# Reading a nanobody's interface with an archaeal glutaredoxin

Target, an archaeal glutaredoxin: MYNPVTAHDTAMAEIDLYDRPDCPYSKRVRRVLDVLSVDYEETIVPSDKDDRDELESLTGQRGVPVIIDDNHPNGLSGSGDIADYIKTNYE

Starting nanobody (VHH): QVQLQESGGGLVQAGGSLRLSCKASGIDFKKFDVTWYRQAPGKERELVALIYLGTLADTVDSVKGRFTISRDNVQNTVYLEMNNLKPEDTAVYYCNAWDEDTDEEYWGQGTQVTVSS

Predicted complex (target, then binder):
């Protein structure tokens, strides 16, 4: 079976983060990712929730922060739940 | 009003230890994410340690195993225990308190740590 290098096994990002720079709840998530040296890809969503059709299509909701990884292909929301999940699973 | 007061800095030989304290007045530290930052001359301020979600604590890789962050809610104080200090740890260390729900953020004035070779 051929198994090429994937984002989860190399320097490529393991987490997709949907957030905004000015969202306090996203700030904790970014600080936790930074202190634990966890790589992520950031997508900044539109300021207006009504403009977040792509986020809703991916995750079934329009709020931030949201992360997507192999364990949460449809997203994990909530700054506290996300921070605790990262600490437990990505150390 | 709100004050964060760092203490415990000083001059120490390489391999030595210091314990920094950040005592808060005017806020209840247990409600805040608390971070130690440091800034060496000519460099940008960098995150060193974070205590969050009440009890979770982490340090950046460059100080892992040498620095420990902890909180004493009775004393309303956060500590940074620094062991096996190196010259590259020389910096002003700042305490930061941030409340996610209100976006309130407070900084201490800093305490100098100087590690001689």
């Amino acid at each position: 079976m051929y198994n090429p290098v994937t984002a989860h096994d190399t320097a490529m990002a393991e987490i997709d983060l949907y957030d905004r720079p000015d969202c306090p709840y996203s700030k904790r998530v970014r600080r936790v990712l930074d202190v634990l040296s966890v790589d992520y890809e950031e997508t900044i969503v539109p300021s207006d929730k009504d403009d977040r059709d792509e986020l809703e299509s991916l995750t079934g909701q329009r709020g931030v922060p949201v992360i997507i990884d192999d364990n949460h292909p449809n997203g994990l929301s909530g700054s506290g739940d996300i921070a605790d999940y990262i600490k437990t699973n990505y150390e | 009003q709100v004050q964060l007061q760092e203490s415990g800095g000083g001059l120490v030989q390489a391999g030595g230890s210091l314990r920094l304290s950040c005592k808060a007045s005017g806020i209840d530290f247990k409600k805040f994410d608390v971070t130690w930052y440091r800034q060496a001359p000519g460099k940008e301020r960098e995150l060193v340690a974070l205590i969050y979600l009440g009890t979770l604590a982490d340090t950046v890789d460059s100080v892992k195993g040498r620095f420990t962050i902890s909180r004493d809610n009775v004393q309303n104080t956060v500590y940074l225990e620094m062991n096996n200090l190196k010259p590259e740890d020389t910096a002003v260390y700042y305490c930061n308190a941030w409340d996610e729900d209100t976006d309130e953020e407070y900084w201490g004035q800093g305490t100098q740590v100087t590690v001689s070779s």

The site is a mostly helical face of the target. Its Pro24 and Tyr25 lie beside the basic Lys27, Arg28 and Arg31, followed by the nonpolar Val32, Val35 and Leu36. A second helix contributes Gly80, Ala83, Asp84 and Lys87. The nanobody meets the basic stretch largely with CDR3, and the nonpolar patch and second helix largely with CDR2. Numbering is sequential along each chain and follows no antibody scheme.

Each step makes substitutions in the parent, the best nanobody so far. All structures and outcomes here come from computer predictions of the interface, not from measurements.

## Step 1

Q: How does the starting nanobody fare with Y52F + N96F + E105D?

A: It ranks far worse, with no reliable pose. In the parent, Tyr52 of CDR2 rests on target Val32 and Ala83, while in CDR3 Asn96 hydrogen-bonds to target Arg31 and Glu105 pairs with Lys27 and Arg31. Removing polar groups and shortening the acid may undo these contacts.

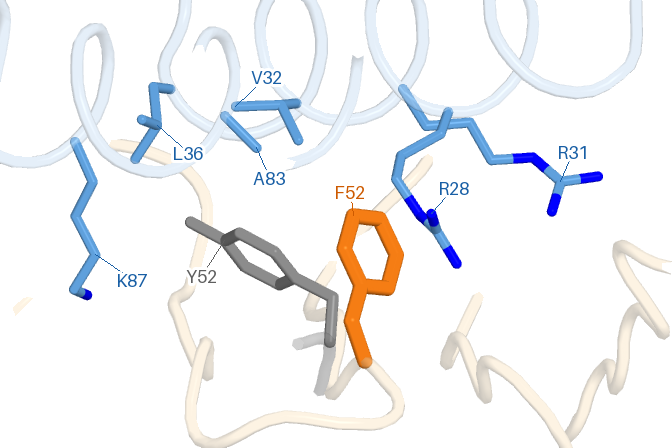
Y52F near target Arg28, Val32 and Ala83, with the old side chain gray, the new one orange and target residues blue. Throughout, dashed lines are the polar contacts of just the one model drawn; the discussion ignores those that don't recur across predictions.

## Step 2

Q: What does Y52K + E100L do?

A: The pair is expected to hurt badly, and the model cannot place the binder with confidence. Lysine puts a charge where a ring met nonpolar surface. Leucine in CDR3 cannot keep Glu100's salt bridge to target Arg28 or its hydrogen bond to Ser79. Either could matter.

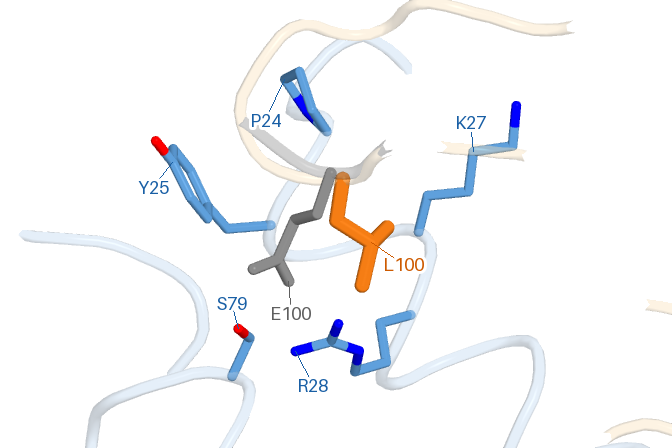
E100L laid onto the parent's pose, near target Tyr25, Arg28 and Ser79.

## Step 3

Q: How does Y52R + L53N + E100D compare?

A: It ranks far worse, again without a dependable pose. Arginine brings positive charge toward an already basic helix, asparagine replaces a CDR2 leucine lying against target Arg28, Gly80 and Asp84, and aspartate has less reach than Glu100. Their effects cannot be separated.

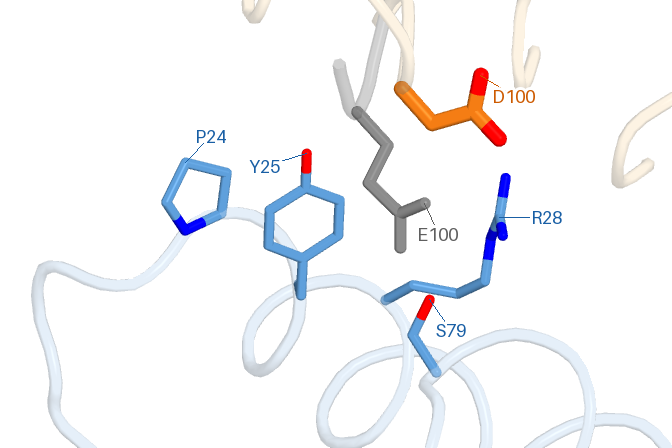
E100D laid onto the parent's pose, near target Tyr25, Arg28 and Ser79.

## Step 4

Q: What follows from N96Q + E105Y in CDR3?

A: The variant ranks worse. Gln96 loses the hydrogen bond to target Arg31, and Tyr105 only grazes Pro24, Lys27 and Arg31, where glutamate made salt bridges to both basic residues. These appear to want well-placed polar partners.

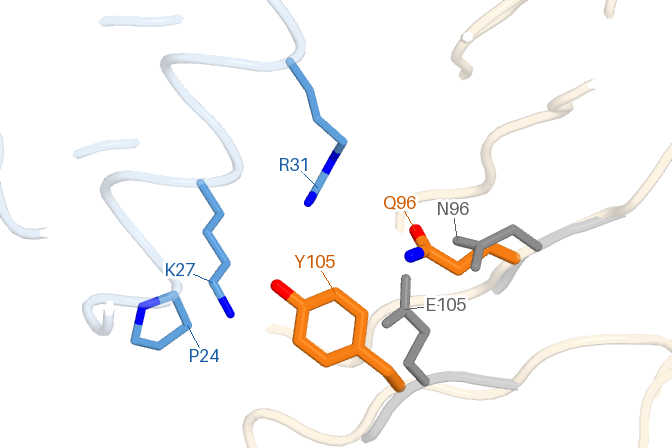
N96Q + E105Y beside target Pro24, Lys27 and Arg31.

## Step 5

Q: What is the effect of K31D + D58L + D101P?

A: The set is expected to help and becomes the parent. In CDR2, Leu58 gives up aspartate's salt bridge to target Lys87 but extends its packing from Val35, Leu36 and Lys87 to Val32 and Glu91. Binder Tyr52 gains a hydrogen bond to the target's Ala83 backbone, though hydrogen bonds to Arg31 and Glu105's bridge to Lys27 drop out.

Binder position 31 in CDR1 makes no steady contact before or after, and 101 in CDR3 only brushes target Tyr25. A nonpolar side chain on a nonpolar patch is thus the likeliest explanation, although D58L is not tested alone.

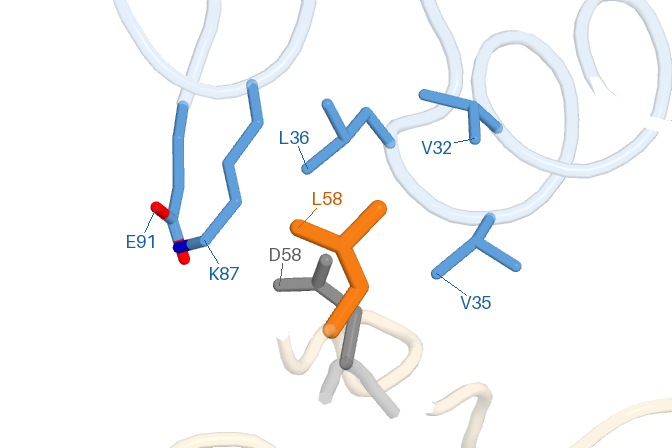
D58L among target Val32, Val35, Leu36, Lys87 and Glu91.

## Step 6

Q: Does D103N + E104A change the ranking?

A: It ranks about the same, so the parent stays. In CDR3, Asn103 still lies against target Pro24 but loses the salt bridge to Lys27, and position 104 has no steady contact either way. Binder Tyr37 and Asn96 regain hydrogen bonds to target Arg31, perhaps offsetting the loss.

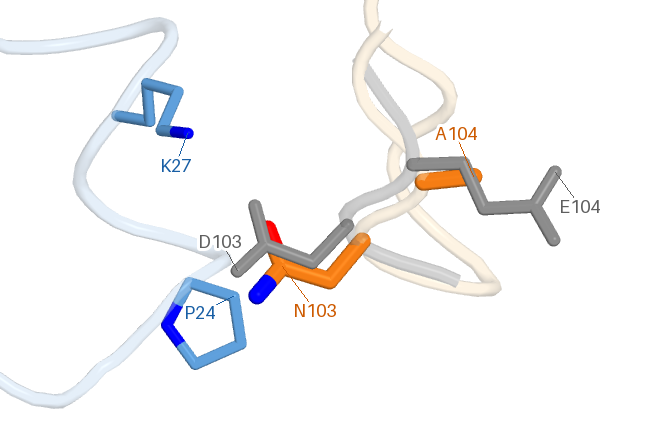
D103N + E104A with target Pro24 and Lys27.

## Step 7

Q: Where does A57P + L58D in CDR2 rank?

A: It ranks far worse. Ala57's backbone hydrogen bond to target Lys87 disappears, and proline has no amide hydrogen to donate. Asp58 only skims Leu36 and Lys87 on the patch that leucine covered. Neighboring CDR2 contacts with the second helix also go, suggesting a shifted loop.

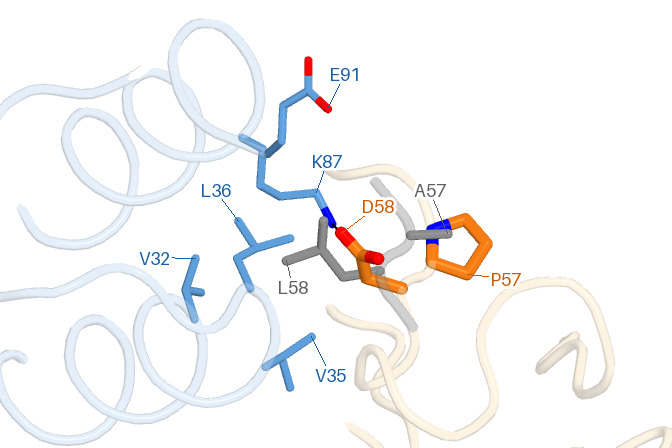
A57P + L58D near target Val35, Leu36 and Lys87.

## Step 8

Q: What about Y52T + D103N?

A: This pair is expected to hurt. Tyr52 packed against target Arg28, Val32 and Ala83 and bonded to the Ala83 backbone, whereas the short threonine hardly reaches Arg28. Asn103 again loses the bridge to target Lys27, but that was tolerated in step 6, making Y52T the likelier cause.

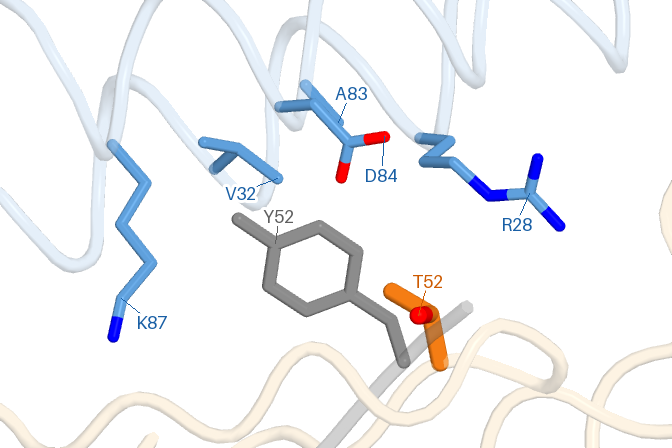
Y52T near target Arg28, Val32 and Ala83.

## Step 9

Q: How does CDR2 take Y52E + L56Y?

A: The result ranks far worse. Glu52 forms salt bridges with target Arg28 and Lys87 but loses the ring's packing and hydrogen bond. Tyr56 keeps leucine's contact with target Lys87 and loses Asp84. The new charge pairs apparently cannot make up for the lost fit.

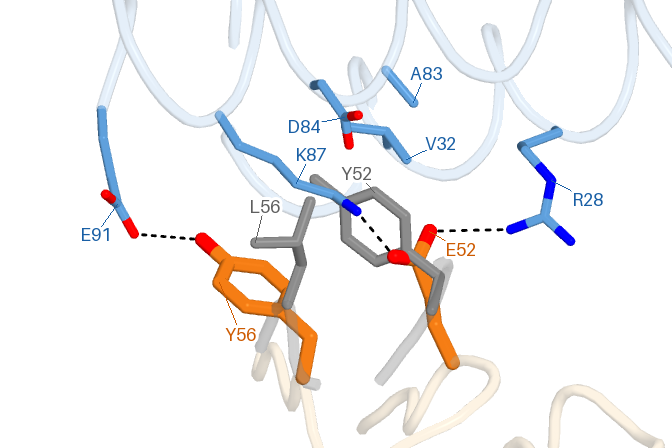
Y52E + L56Y near target Arg28, Ala83, Asp84 and Lys87.

## Step 10

Q: What comes of L53A + T59K + D103S?

A: Together they are expected to hurt considerably. Ala53 loses target Gly80 and scarcely meets Arg28, while Ser103 loses the Lys27 bridge and most contact with Pro24. Position 59 in CDR2 stays marginal to target Val35. Trimming two packing side chains may leave gaps.

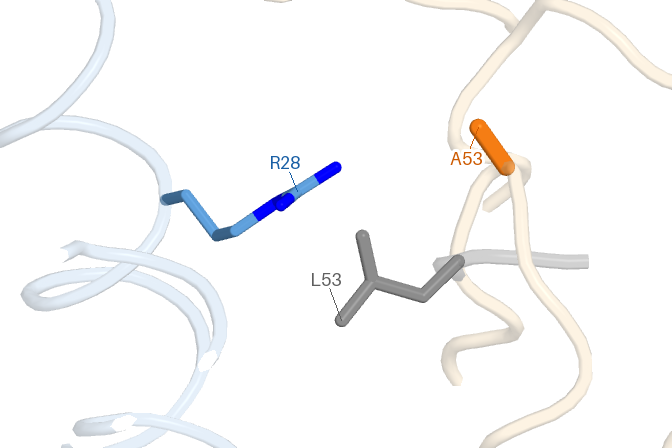
L53A beside target Arg28, with the parent laid onto the new pose.

## Step 11

Q: How does L53P + L58D + P101Y do?

A: It ranks far worse and yields no trustworthy pose. CDR2 loses the leucines that covered target Arg28 and Gly80 and the patch around Val35, and proline may also distort the loop. The part played by binder Tyr101 is unknown.

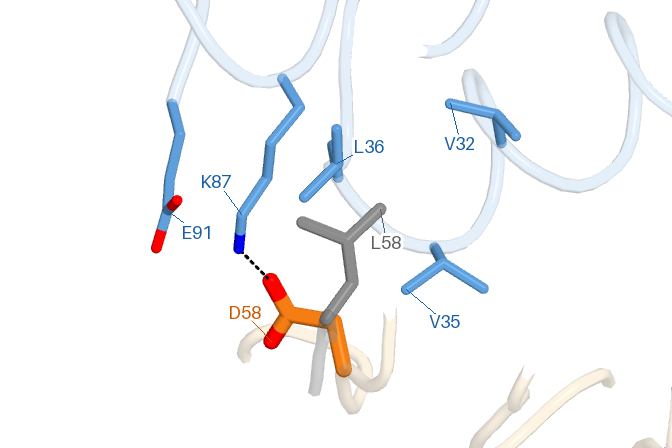
L58D with target Val32, Val35, Leu36, Lys87 and Glu91.

## Step 12

Q: What happens with D33Q + L53N?

A: The design ranks worse. In CDR1, neutral Gln33 trades a salt bridge with target Arg28 for a glancing touch, and Asn53 keeps no steady contact. Arg28 loses both a charge partner and a nonpolar neighbor, which plausibly explains the decline.

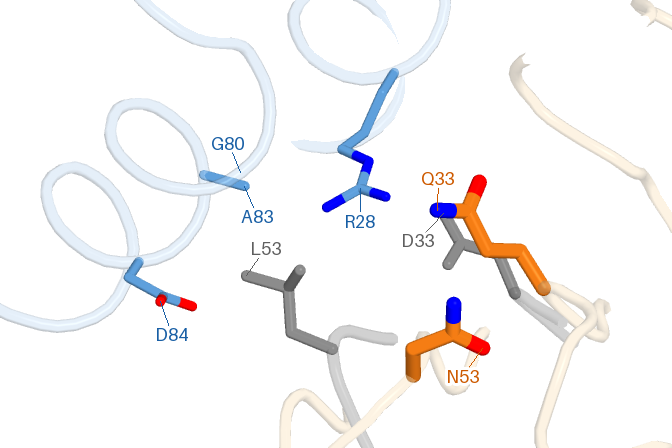
D33Q + L53N near target Arg28 and Gly80.

## Step 13

Q: What is predicted for L58H + T59F + P101W?

A: The trio is expected to hurt severely, and no credible pose emerges. Histidine is more polar than the leucine that covered target Val32, Val35 and Leu36. The other two rings occupy positions that had little contact, and the cause remains unresolved.

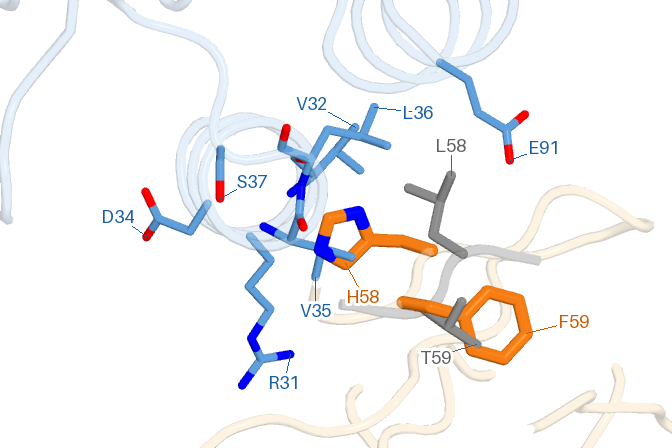
L58H + T59F laid onto the parent's pose, near target Val32, Val35 and Leu36.

## Step 14

Q: How does W98L + E100L in CDR3 fare?

A: It ranks better and becomes the parent. Trp98 spanned target Pro24, Lys27 and Arg28, while Leu98 keeps only Lys27. Leu100 gives up the polar links to Arg28 and Ser79 but packs against Pro24, Tyr25 and Arg28. Binder Tyr37, Leu47 and Tyr52 gain contact with target Arg31, although Tyr52 leaves Ala83.

The smaller residue at 98 may make room for Leu100, but neither substitution is isolated. E100L also appeared in step 2, so its companions or background evidently matter.

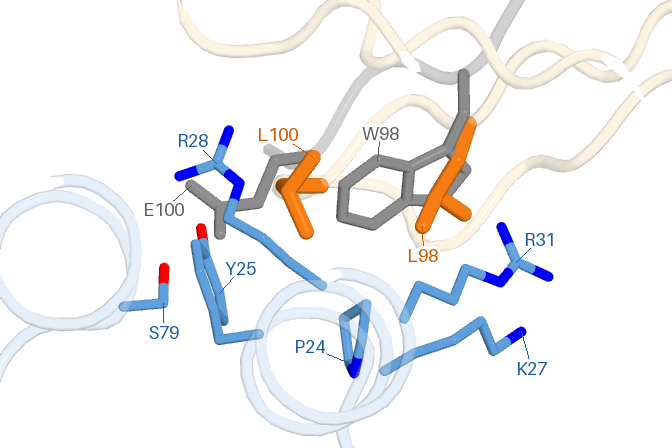
W98L + E100L near target Pro24, Tyr25, Lys27, Arg28 and Ser79.

## Step 15

Q: What does Y52W + N96D + D103F bring?

A: It ranks far worse. Asp96 turns a hydrogen bond with target Arg31 into a salt bridge, and Phe103 swaps its Lys27 bridge for packing on Asp22, Pro24 and Lys27. Trp52 reaches target Ala83 but leaves Arg31 and Val32, and binder Leu53 loses its contacts. The larger ring may displace CDR2.

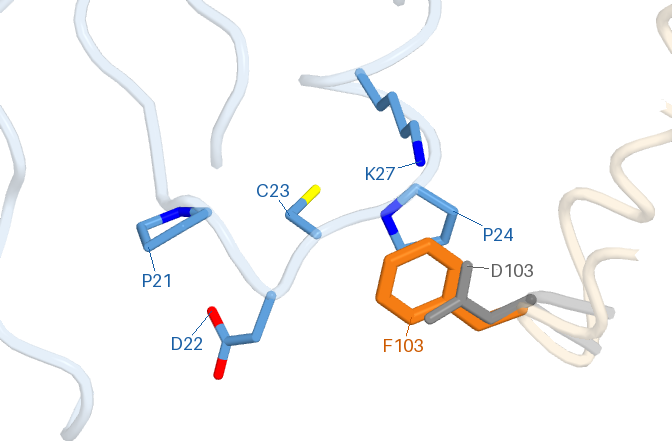
D103F near target Asp22, Pro24 and Lys27.

## Step 16

Q: Where does L53T + L58V + P101E land?

A: It ranks worse than the parent. Thr53 loses target Gly80 and barely meets Arg28, Val58 keeps Val35, Leu36 and Lys87 but misses Glu91, and position 101 stays peripheral. The shorter, beta-branched side chains seem to lack leucine's reach.

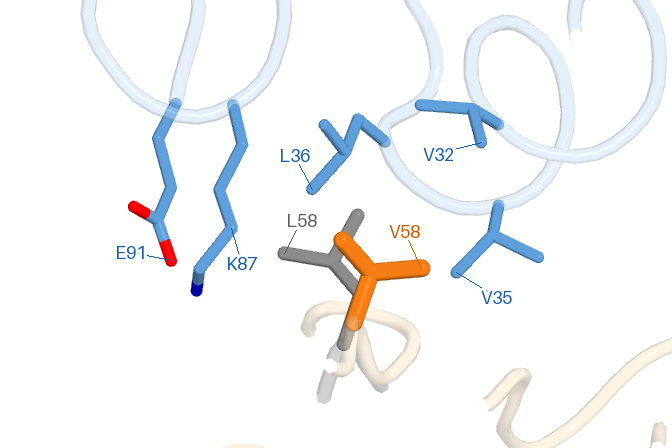
L58V beside target Val35, Leu36, Lys87 and Glu91.

## Step 17

Q: What is the outcome of L56V + N96T + P101A?

A: The combination is expected to hurt. Leu56 lay across target Ala83, Asp84 and Lys87, but valine retains only Lys87. Thr96 loses the hydrogen bond to target Arg31, and Ala101 loses a faint touch on Tyr25. Packing gained elsewhere apparently does not compensate.

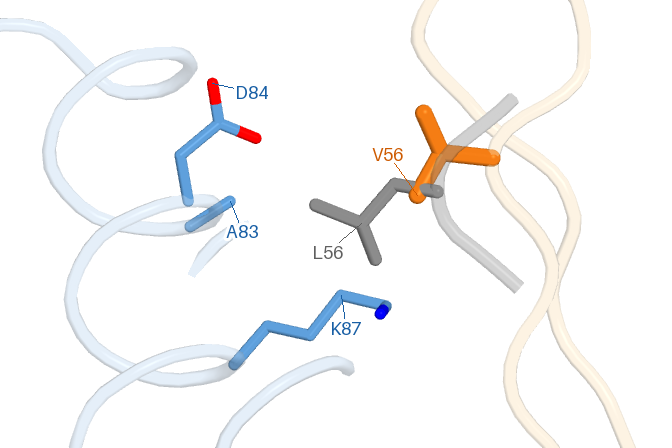
L56V beside target Ala83, Asp84 and Lys87.

## Step 18

Q: How does L58F + P101T compare with the parent?

A: It ranks worse. Phe58 adds target Val32 and Ala83 while losing Glu91, and Thr101 still just brushes Tyr25. Binder Tyr52, Leu53 and Val60 each give up some packing, so the ring may gain ground at its neighbors' expense.

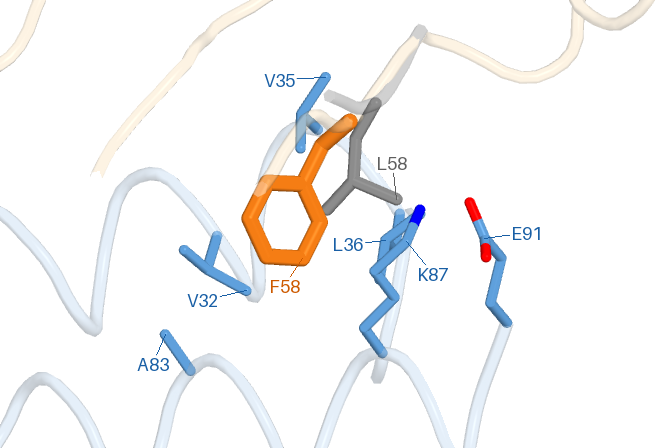
L58F among target Val32, Val35, Leu36, Ala83 and Lys87.

## Step 19

Q: What does L50Y + Y52F + L58K do to CDR2?

A: It is expected to hurt greatly. Tyr50 keeps target Val32 and Val35 but loses Arg31, while Phe52 preserves tyrosine's packing. Lys58 pairs with target Glu91 but no longer packs on Lys87. A charge on the nonpolar patch may be costly, though the contacts alone do not explain so large a drop.

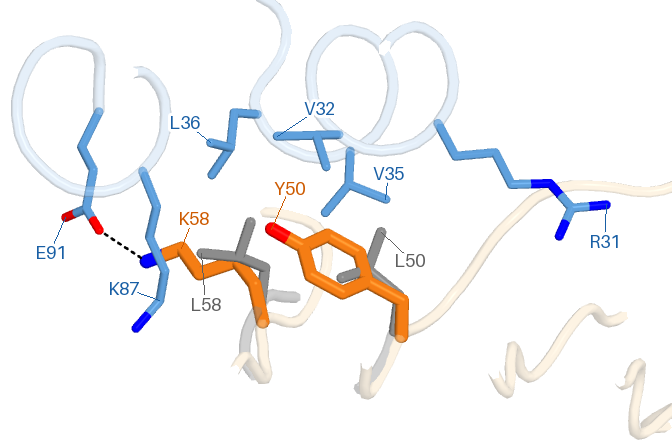
L50Y + L58K near target Arg31, Val35, Lys87 and Glu91.

## What this target wants

The best design comes from step 14 and carries K31D + D58L + W98L + E100L + D101P. It ranks far better than the start, with a confidently predicted interface.

Final nanobody: QVQLQESGGGLVQAGGSLRLSCKASGIDFKDFDVTWYRQAPGKERELVALIYLGTLALTVDSVKGRFTISRDNVQNTVYLEMNNLKPEDTAVYYCNALDLPTDEEYWGQGTQVTVSS

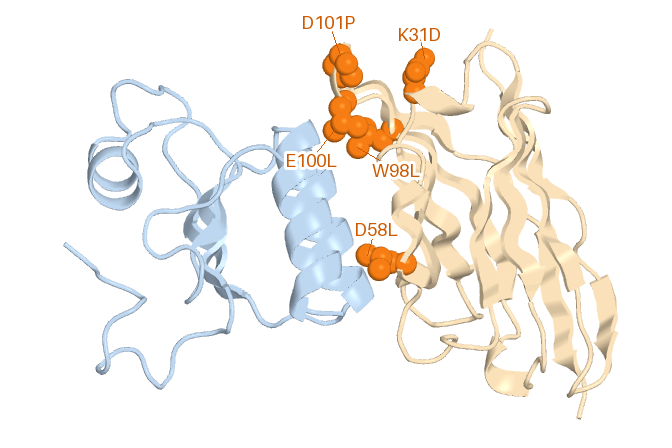
The final complex, with the target pale blue, the binder pale orange and side chains that differ from the start as orange spheres.

The predictions favor close nonpolar packing from CDR2: binder Leu50 and Tyr52 over target Arg31 and Val32, Leu53 against Arg28 and Gly80, Leu56 along the second helix, and Leu58 on Val35, Leu36 and Lys87. Framework Leu47 and Val60 also cover target Val35, and the backbone of binder Ala57 bonds to Lys87. In CDR3, leucines at 98 and 100 are favored together, spanning target Pro24 to Arg28.

The target's basic residues keep polar partners: binder Asp33 for Arg28, Glu105 for Lys27 and Arg31, and Tyr37 and Asn96 for Arg31. Binder Asp103's bridge to Lys27 looks more dispensable.

The predictions disfavor designs that replace Tyr52, shorten the CDR2 leucines, put proline at 53 or 57, or place a charge or ring at 58. Extra salt bridges do not rescue designs that lose packing. Because substitutions always come in groups, these preferences are inferences, and actual binding remains untested.